# Mutating a nanobody against archaeal elongation factor 1-beta

The target was archaeal elongation factor 1-beta: MAEVIVTFKIMPSSVDDDLTAIEKQAVEQLAKHGRVEGVEQQPLAFGLKSLILYAVFDEQIGNKVDDFADELKSIDGVETCEVEDVRRAIDLD

The starting nanobody, numbered sequentially along its chain, was: QVQLVESGGGLVQVGGSLRLSCVVSGSIFRFSTMGWYRQAPGKRREMVADIKANGNTEYAGSVKGRFTISRDNAKKTSYLQMNNVKPEDTGVYYCRLDLVREYWGQGTQVTVSS

Predicted structure:
Amino acid sequence: MAEVIVTFKIMPSSVDDDLTAIEKQAVEQLAKHGRVEGVEQQPLAFGLKSLILYAVFDEQIGNKVDDFADELKSIDGVETCEVEDVRRAIDLD
Amino acid sequence: QVQLVESGGGLVQVGGSLRLSCVVSGSIFRFSTMGWYRQAPGKRREMVADIKANGNTEYAGSVKGRFTISRDNAKKTSYLQMNNVKPEDTGVYYCRLDLVREYWGQGTQVTVSS
Repeated sequence: MAEVIVTFKIMPSSVDDDLTAIEKQAVEQLAKHGRVEGVEQQPLAFGLKSLILYAVFDEQIGNKVDDFADELKSIDGVETCEVEDVRRAIDLD
Repeated sequence: QVQLVESGGGLVQVGGSLRLSCVVSGSIFRFSTMGWYRQAPGKRREMVADIKANGNTEYAGSVKGRFTISRDNAKKTSYLQMNNVKPEDTGVYYCRLDLVREYWGQGTQVTVSS
């Protein structure tokens, strides 16, 4: 069974947004479609951090990852959500 | 958070053995290439070994036949078994995780004494 590894990058609207709450909501939303296997808060500047989520989906579901990013963008406090990387497990060697 | 924590470093006599461990927090481990690098004072950090998600390994020529890299996906841990160590193996050993982004541990000192 082929899997797709997807990296989502969330930019919060401000340093005042509750990144932990955004993270919780993002993990819950992605769990409807696959598995979240890693989460990282990446410092940027002036106290602002991005949120990185590493998720795994079945290949047939992975074709909808842009829709999943749109779902994440609708979370309160999210300025942007982009799909930073998509890889098939069979292409890793 | 993705974090890499090395352990197992220390003093070892020439010809002895030492096993390094790298425990990864954050669950991207099973698809990642894991590696071990080392740096001696005044030298560049050099690759020692890596192991891909599929289990394929590569080694630096200077350690081939003496060192073995392995991984345990259930424990999210990479190992470096160092056998028949030589003085030139002295240095700080760094664990590396690589997939989309690369992550490094803080390093563990290995000192080979006569």

All structures and outcomes here are predictions about the interface, and none was checked by experiment.

## 1. Ile28 to Val

Changing Ile28 to Val in the binder's CDR1 left the calculation essentially indifferent, so the starting design remained the reference. Isoleucine had rested against target Tyr54, and valine kept that contact while also meeting Glu37. The smaller branched side chain apparently did the same job.

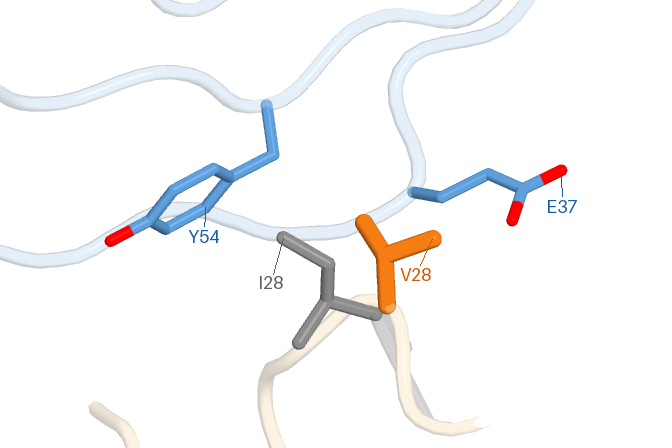
Ile28 to Val, with the old side chain in gray, the new one in orange, and target Glu37 and Tyr54 in blue. Dashes in these pictures mark polar contacts in a single prediction; the text follows the consensus of the predictions, so the two can differ.

## 2. Arg30 to Phe

Mutating Arg30 to Phe, also in CDR1, was strongly disfavored by the calculation. Arginine had formed salt bridges with target Glu3 and Glu37, despite lying near the positive Arg35. The variant could not be placed reliably on the target, plausibly because a neutral ring cannot replace those charge pairs.

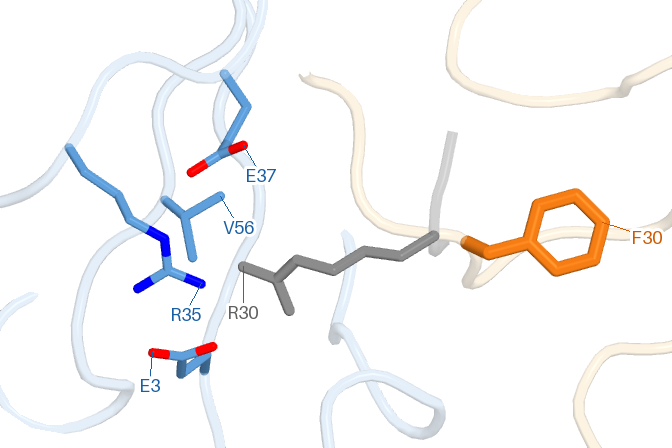
Arg30 to Phe beside target Glu3, Arg35 and Glu37.

## 3. Leu99 to Met

In CDR3, Leu99 to Met was disfavored. Leucine had contacted target Leu92, with a backbone hydrogen bond to Arg87. Methionine is also hydrophobic, but it gave no dependable binding geometry, so any cost from its greater flexibility remained a guess.

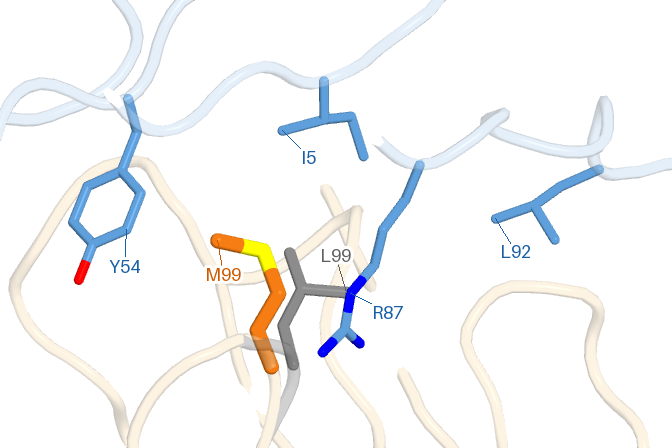
Leu99 to Met among target Ile5, Tyr54, Arg87 and Leu92.

## 4. Arg30 to Ser

The calculation strongly disfavored Arg30 to Ser. Short, neutral serine could not reproduce the salt bridges to target Glu3 and Glu37, and the modelled complex was uncertain. With both an aromatic and a small polar replacement faring poorly, arginine's charge and reach seemed the likely requirements.

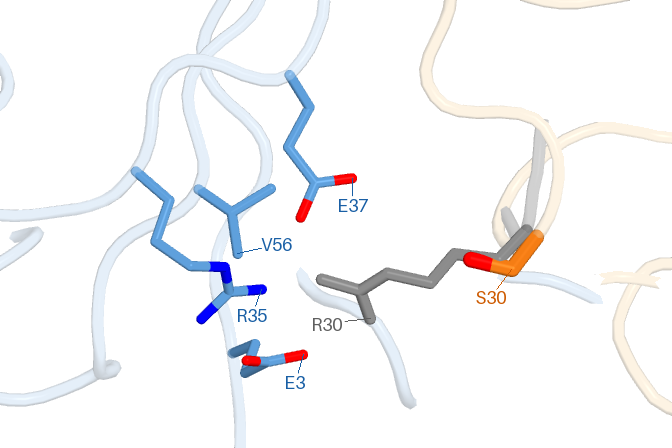
Arg30 to Ser, overlaid on the reference pose, near target Glu3, Arg35 and Glu37.

## 5. Leu99 to Tyr

Leu99 to Tyr was strongly favored, and this variant became the reference. Tyrosine retained the contact with target Leu92 and the backbone hydrogen bond to Arg87, while adding packing against Ile5, Tyr54 and Arg87. Its broad ring probably covered this patch more fully than leucine or methionine could.

Elsewhere, binder Val2 met target Glu40, and binder Ser27 and Asn54 gained hydrogen bonds to target Glu40 and Asp93, respectively. Binder Gln1 lost its hydrogen bonds to the target backbone, and binder Phe31 left target Ala89. The benefit may therefore have included adjustments well beyond the new ring.

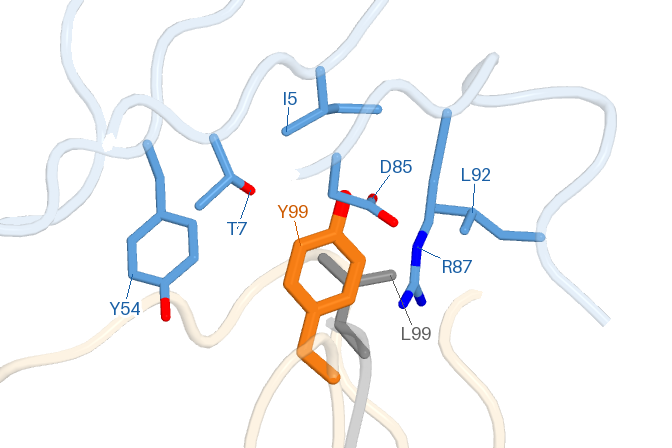
Leu99 to Tyr among target Ile5, Tyr54, Arg87 and Leu92.

## 6. Asn54 to Gly

Added to the Tyr99 design, Asn54 to Gly in CDR2 was favored, giving a new reference with both mutations. Asparagine had touched and hydrogen-bonded to target Asp93, whereas glycine bonded to that residue through its backbone. Binder Ile28 and Phe31 also gained contact with target Glu37. Glycine allows backbone angles that other residues find costly, which may have helped CDR2 settle against the end of the target chain.

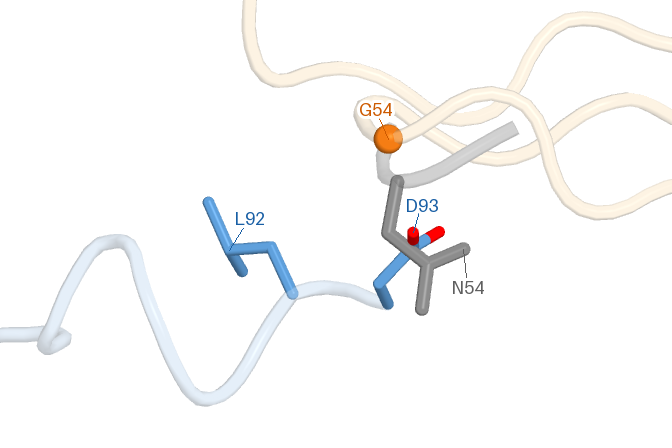
Asn54 to Gly beside target Leu92 and Asp93.

## 7. Phe31 to Lys

The CDR1 mutation Phe31 to Lys was heavily disfavored against the new reference. Phenylalanine had lain against target Ile5, Val56, Ala89 and Leu92, as well as Glu37. Although lysine could in principle pair with that glutamate, no trustworthy arrangement emerged. A charged group was probably a poor match for this mostly nonpolar patch.

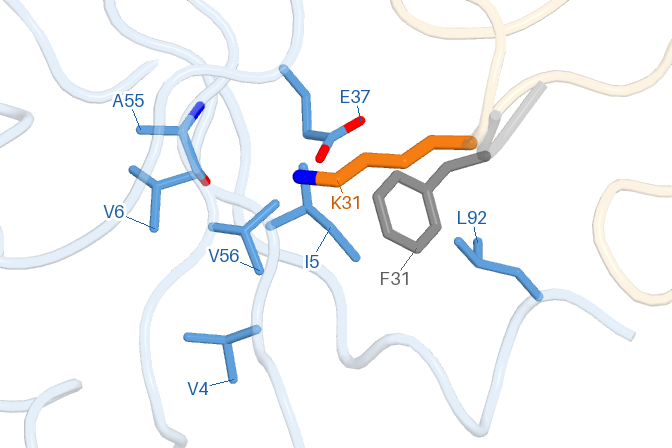
Phe31 to Lys, overlaid on the reference pose, near target Ile5, Glu37, Val56 and Leu92.

## 8. Tyr99 to Thr

Changing Tyr99 to Thr was strongly disfavored. The tyrosine had spanned target Ile5, Tyr54, Arg87 and Leu92, and without it the binder's placement became uncertain. Threonine also carries a hydroxyl, but it presumably lacked the reach and surface to cover those residues.

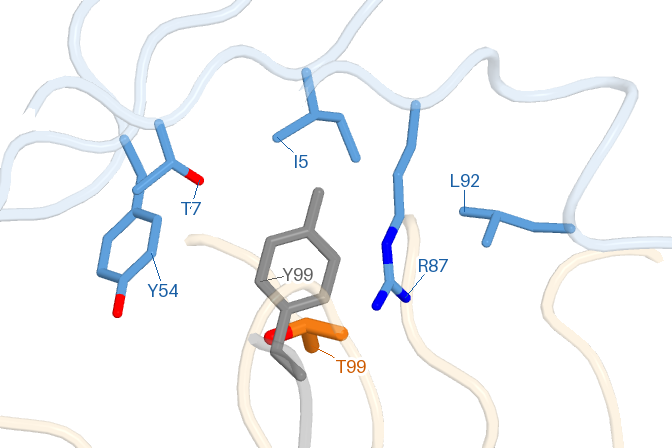
Tyr99 to Thr among target Ile5, Tyr54, Arg87 and Leu92.

## 9. Gly26 to Ser

Gly26 to Ser in CDR1 was disfavored by a wide margin. Glycine had only grazed target Val39 and Glu40, and serine found no consistent partner. Other interactions disappeared: binder Ser27's hydrogen bond to target Glu40, binder Lys52's contact with target Asp93, and binder Tyr99's backbone bond to target Arg87. Glycine may have mattered by permitting a loop shape that positioned other residues.

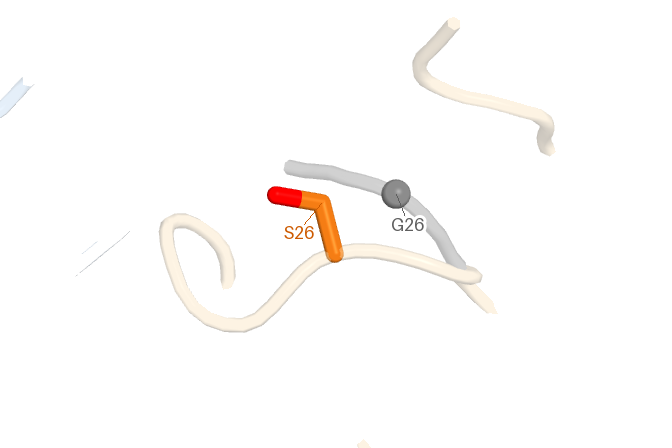
Gly26 to Ser, with the reference binder overlaid on the new pose and no target residue near enough to draw.

## 10. Ile28 to Trp

The calculation heavily disfavored Ile28 to Trp. Isoleucine had packed against target Glu37 and Tyr54, but tryptophan merely brushed Glu37. Binder Ser27 traded its hydrogen bond to target Glu40 for one to the Val39 backbone. Binder Phe29 came against target Ile5 and Glu37, while binder Phe31 lost the latter contact. The bulky ring seemed to rearrange CDR1, and the new contacts did not compensate.

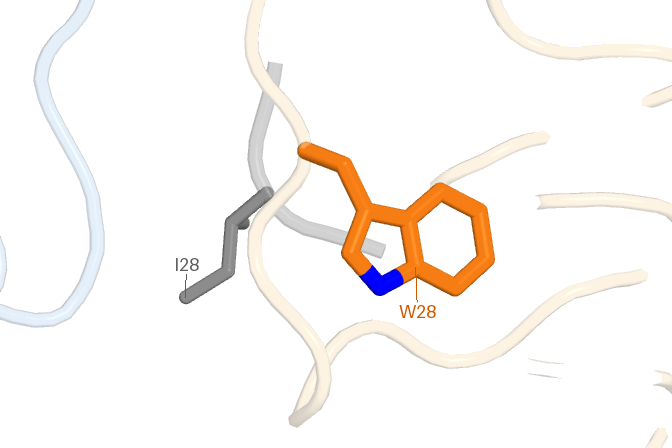
Ile28 to Trp, with the reference binder overlaid on the new pose and no target residue within drawing range.

## 11. Tyr103 to Asp

At the end of CDR3, Tyr103 to Asp was strongly disfavored. Tyrosine had leaned on target Glu40 and hydrogen-bonded to both Glu40 and Gln42, whereas aspartate made no lasting contact. Binder Val100 and Arg101 also lost their packing against target Thr7 and Ile52, respectively. Aspartate was probably too short, and the glutamate may have repelled it.

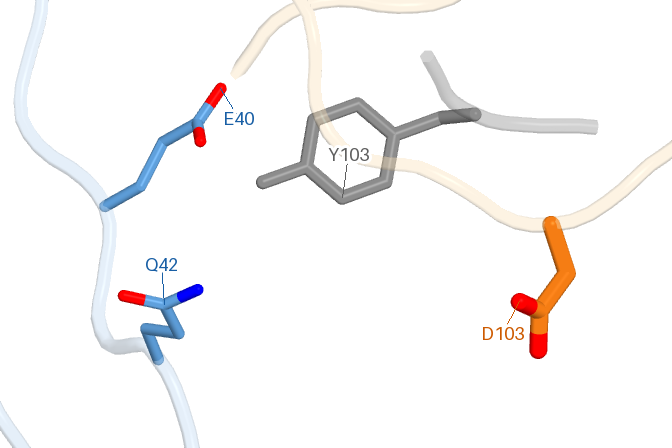
Tyr103 to Asp beside target Glu40 and Gln42.

## 12. Ser27 to Asp

The variant carrying Ser27 to Asp in CDR1 was sharply disfavored. Serine's hydrogen bond to target Glu40 gave way to a contact that put aspartate against the similarly negative Glu37. Binder Tyr103 gained a hydrogen bond to target Tyr54, but binder Tyr99 lost its backbone bond to target Arg87. Charge repulsion likely compounded the loss of serine's interaction.

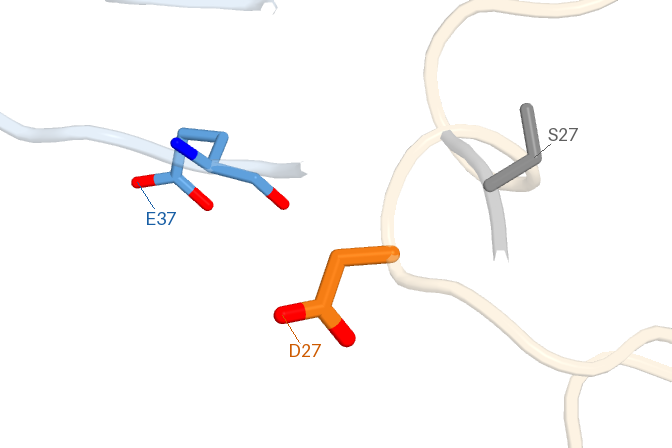
Ser27 to Asp near target Glu37, with the reference binder overlaid on the new pose.

## 13. Tyr99 to Asp

Tyr99 to Asp was heavily disfavored by the calculation. It removed the ring that had covered target Ile5, Tyr54, Arg87 and Leu92, and left no credible model of the complex. A salt bridge to Arg87 was conceivable, but the results at this position suggested that broad packing mattered more than complementary charge.

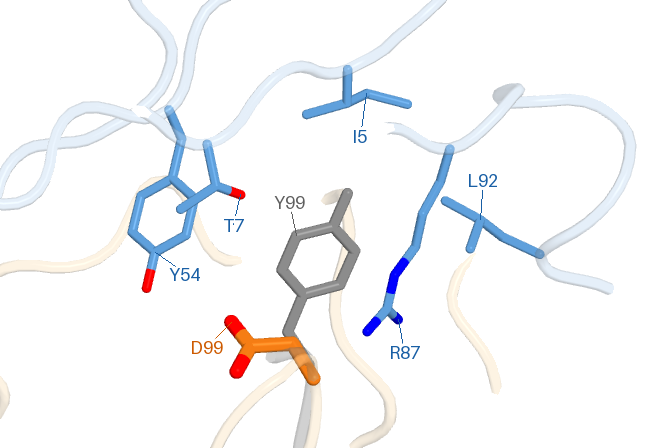
Tyr99 to Asp, overlaid on the reference pose, near target Ile5, Tyr54, Arg87 and Leu92.

## 14. Val100 to Ser

The calculation disfavored Val100 to Ser in CDR3. Valine had sat against Thr7 and Asp85 on the target's strands, while serine only skimmed target Tyr54 and Arg87. Even polar residues offer carbon atoms for packing, and valine's branched side chain probably used that surface better.

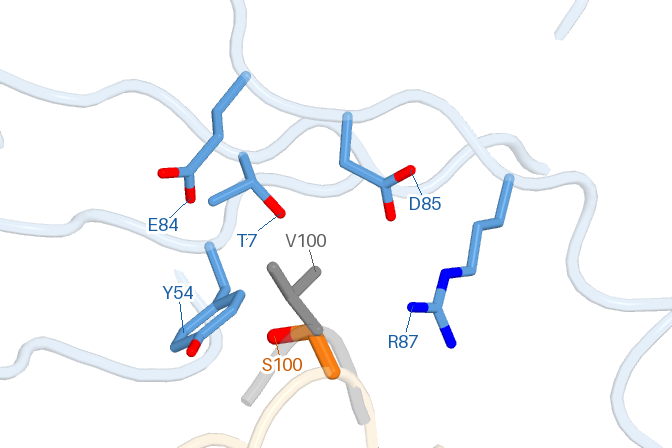
Val100 to Ser among target Thr7, Tyr54, Asp85 and Arg87.

## 15. Ile28 to Gly

Mutating Ile28 to Gly was strongly disfavored. With no side chain left to meet target Glu37 and Tyr54, the binder could not be positioned with confidence. Valine had been tolerated in the starting design, and tryptophan had later fared badly, so this position appeared to need a moderately sized hydrophobic residue.

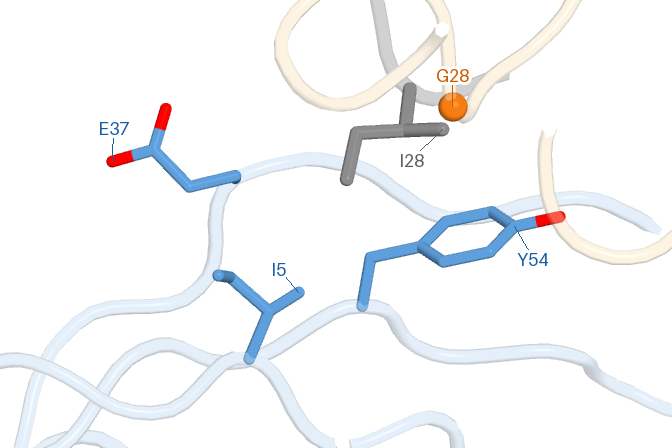
Ile28 to Gly near target Ile5, Glu37 and Tyr54.

## 16. Ser27 to Ile

Ser27 to Ile was disfavored by a large margin. Isoleucine packed against target Tyr54 in place of serine's hydrogen bond to Glu40. Binder Gln1 and Tyr103 gained interactions, but binder Phe31 lost target Glu37 and Val56, and binder Lys52 lost target Asp93. Together with the aspartate variant, this suggested a preference for a small hydrogen-bond donor.

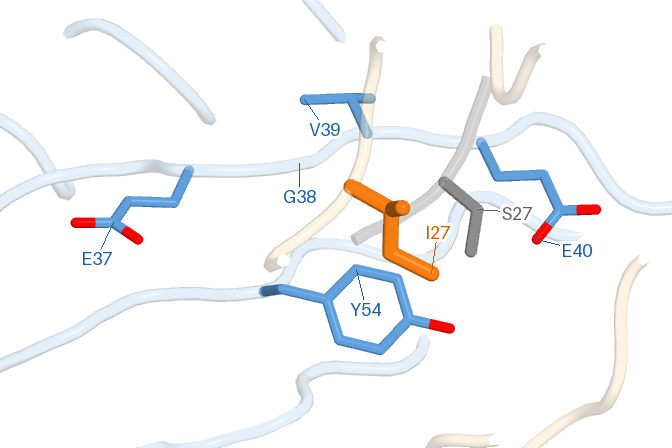
Ser27 to Ile near target Glu37, Glu40 and Tyr54.

## 17. Phe31 to Leu

The calculation strongly disfavored Phe31 to Leu. Leucine kept the contacts with target Ile5 and Glu37 but no longer reached Val56, Ala89 or Leu92. Although binder Ala53 picked up target Leu92, binder Ile28, Tyr99 and Val100 each lost an interaction. Hydrophobicity alone seemed insufficient without the breadth of the ring.

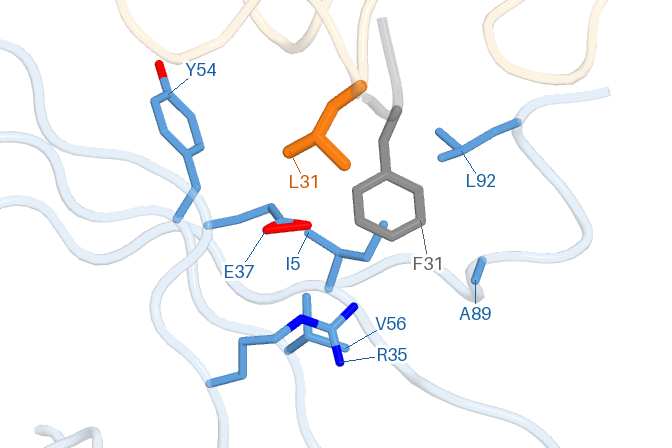
Phe31 to Leu among target Ile5, Glu37, Val56, Ala89 and Leu92.

## The final design and what the target prefers

The best design was variant 6, which combined Leu99 to Tyr with Asn54 to Gly and was strongly favored over the start, with a confidently predicted interface.

Its sequence was: QVQLVESGGGLVQVGGSLRLSCVVSGSIFRFSTMGWYRQAPGKRREMVADIKAGGNTEYAGSVKGRFTISRDNAKKTSYLQMNNVKPEDTGVYYCRLDYVREYWGQGTQVTVSS

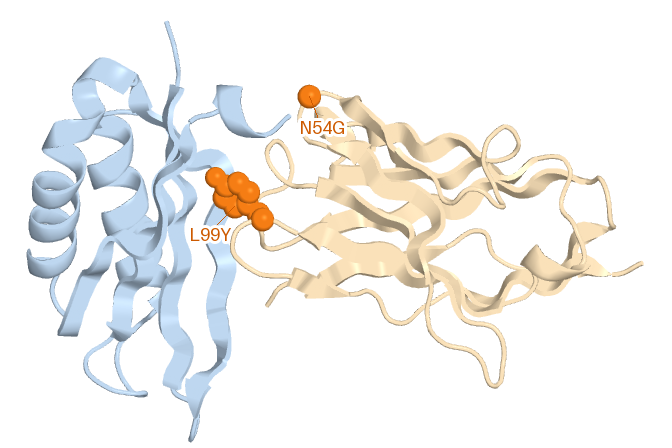
The final complex, with the target in pale blue, the binder in pale orange, and the mutations Leu99 to Tyr and Asn54 to Gly as orange spheres.

The predictions favored aromatic rings at binder positions 31 and 99, covering the surface around target Ile5 and Leu92. Beside them, they favored compact branched side chains: isoleucine or valine at 28 and valine at 100.

Around this packing, the preferred residues complemented the target's acidic groups. Binder Arg30 paired with target Glu3 and Glu37, while binder Ser27 and Tyr103 hydrogen-bonded to target Glu40. Binder Arg101 formed a salt bridge with target Glu84, although no mutation tested its importance. Glycine was preferred over serine at binder position 26 and over asparagine at 54, possibly for its backbone freedom.

The predictions argued against shrinking either central ring, removing the charge at 30, placing lysine at 31 or aspartate at 27, 99 or 103, making 27 bulky and hydrophobic, and using either extreme of size at 28.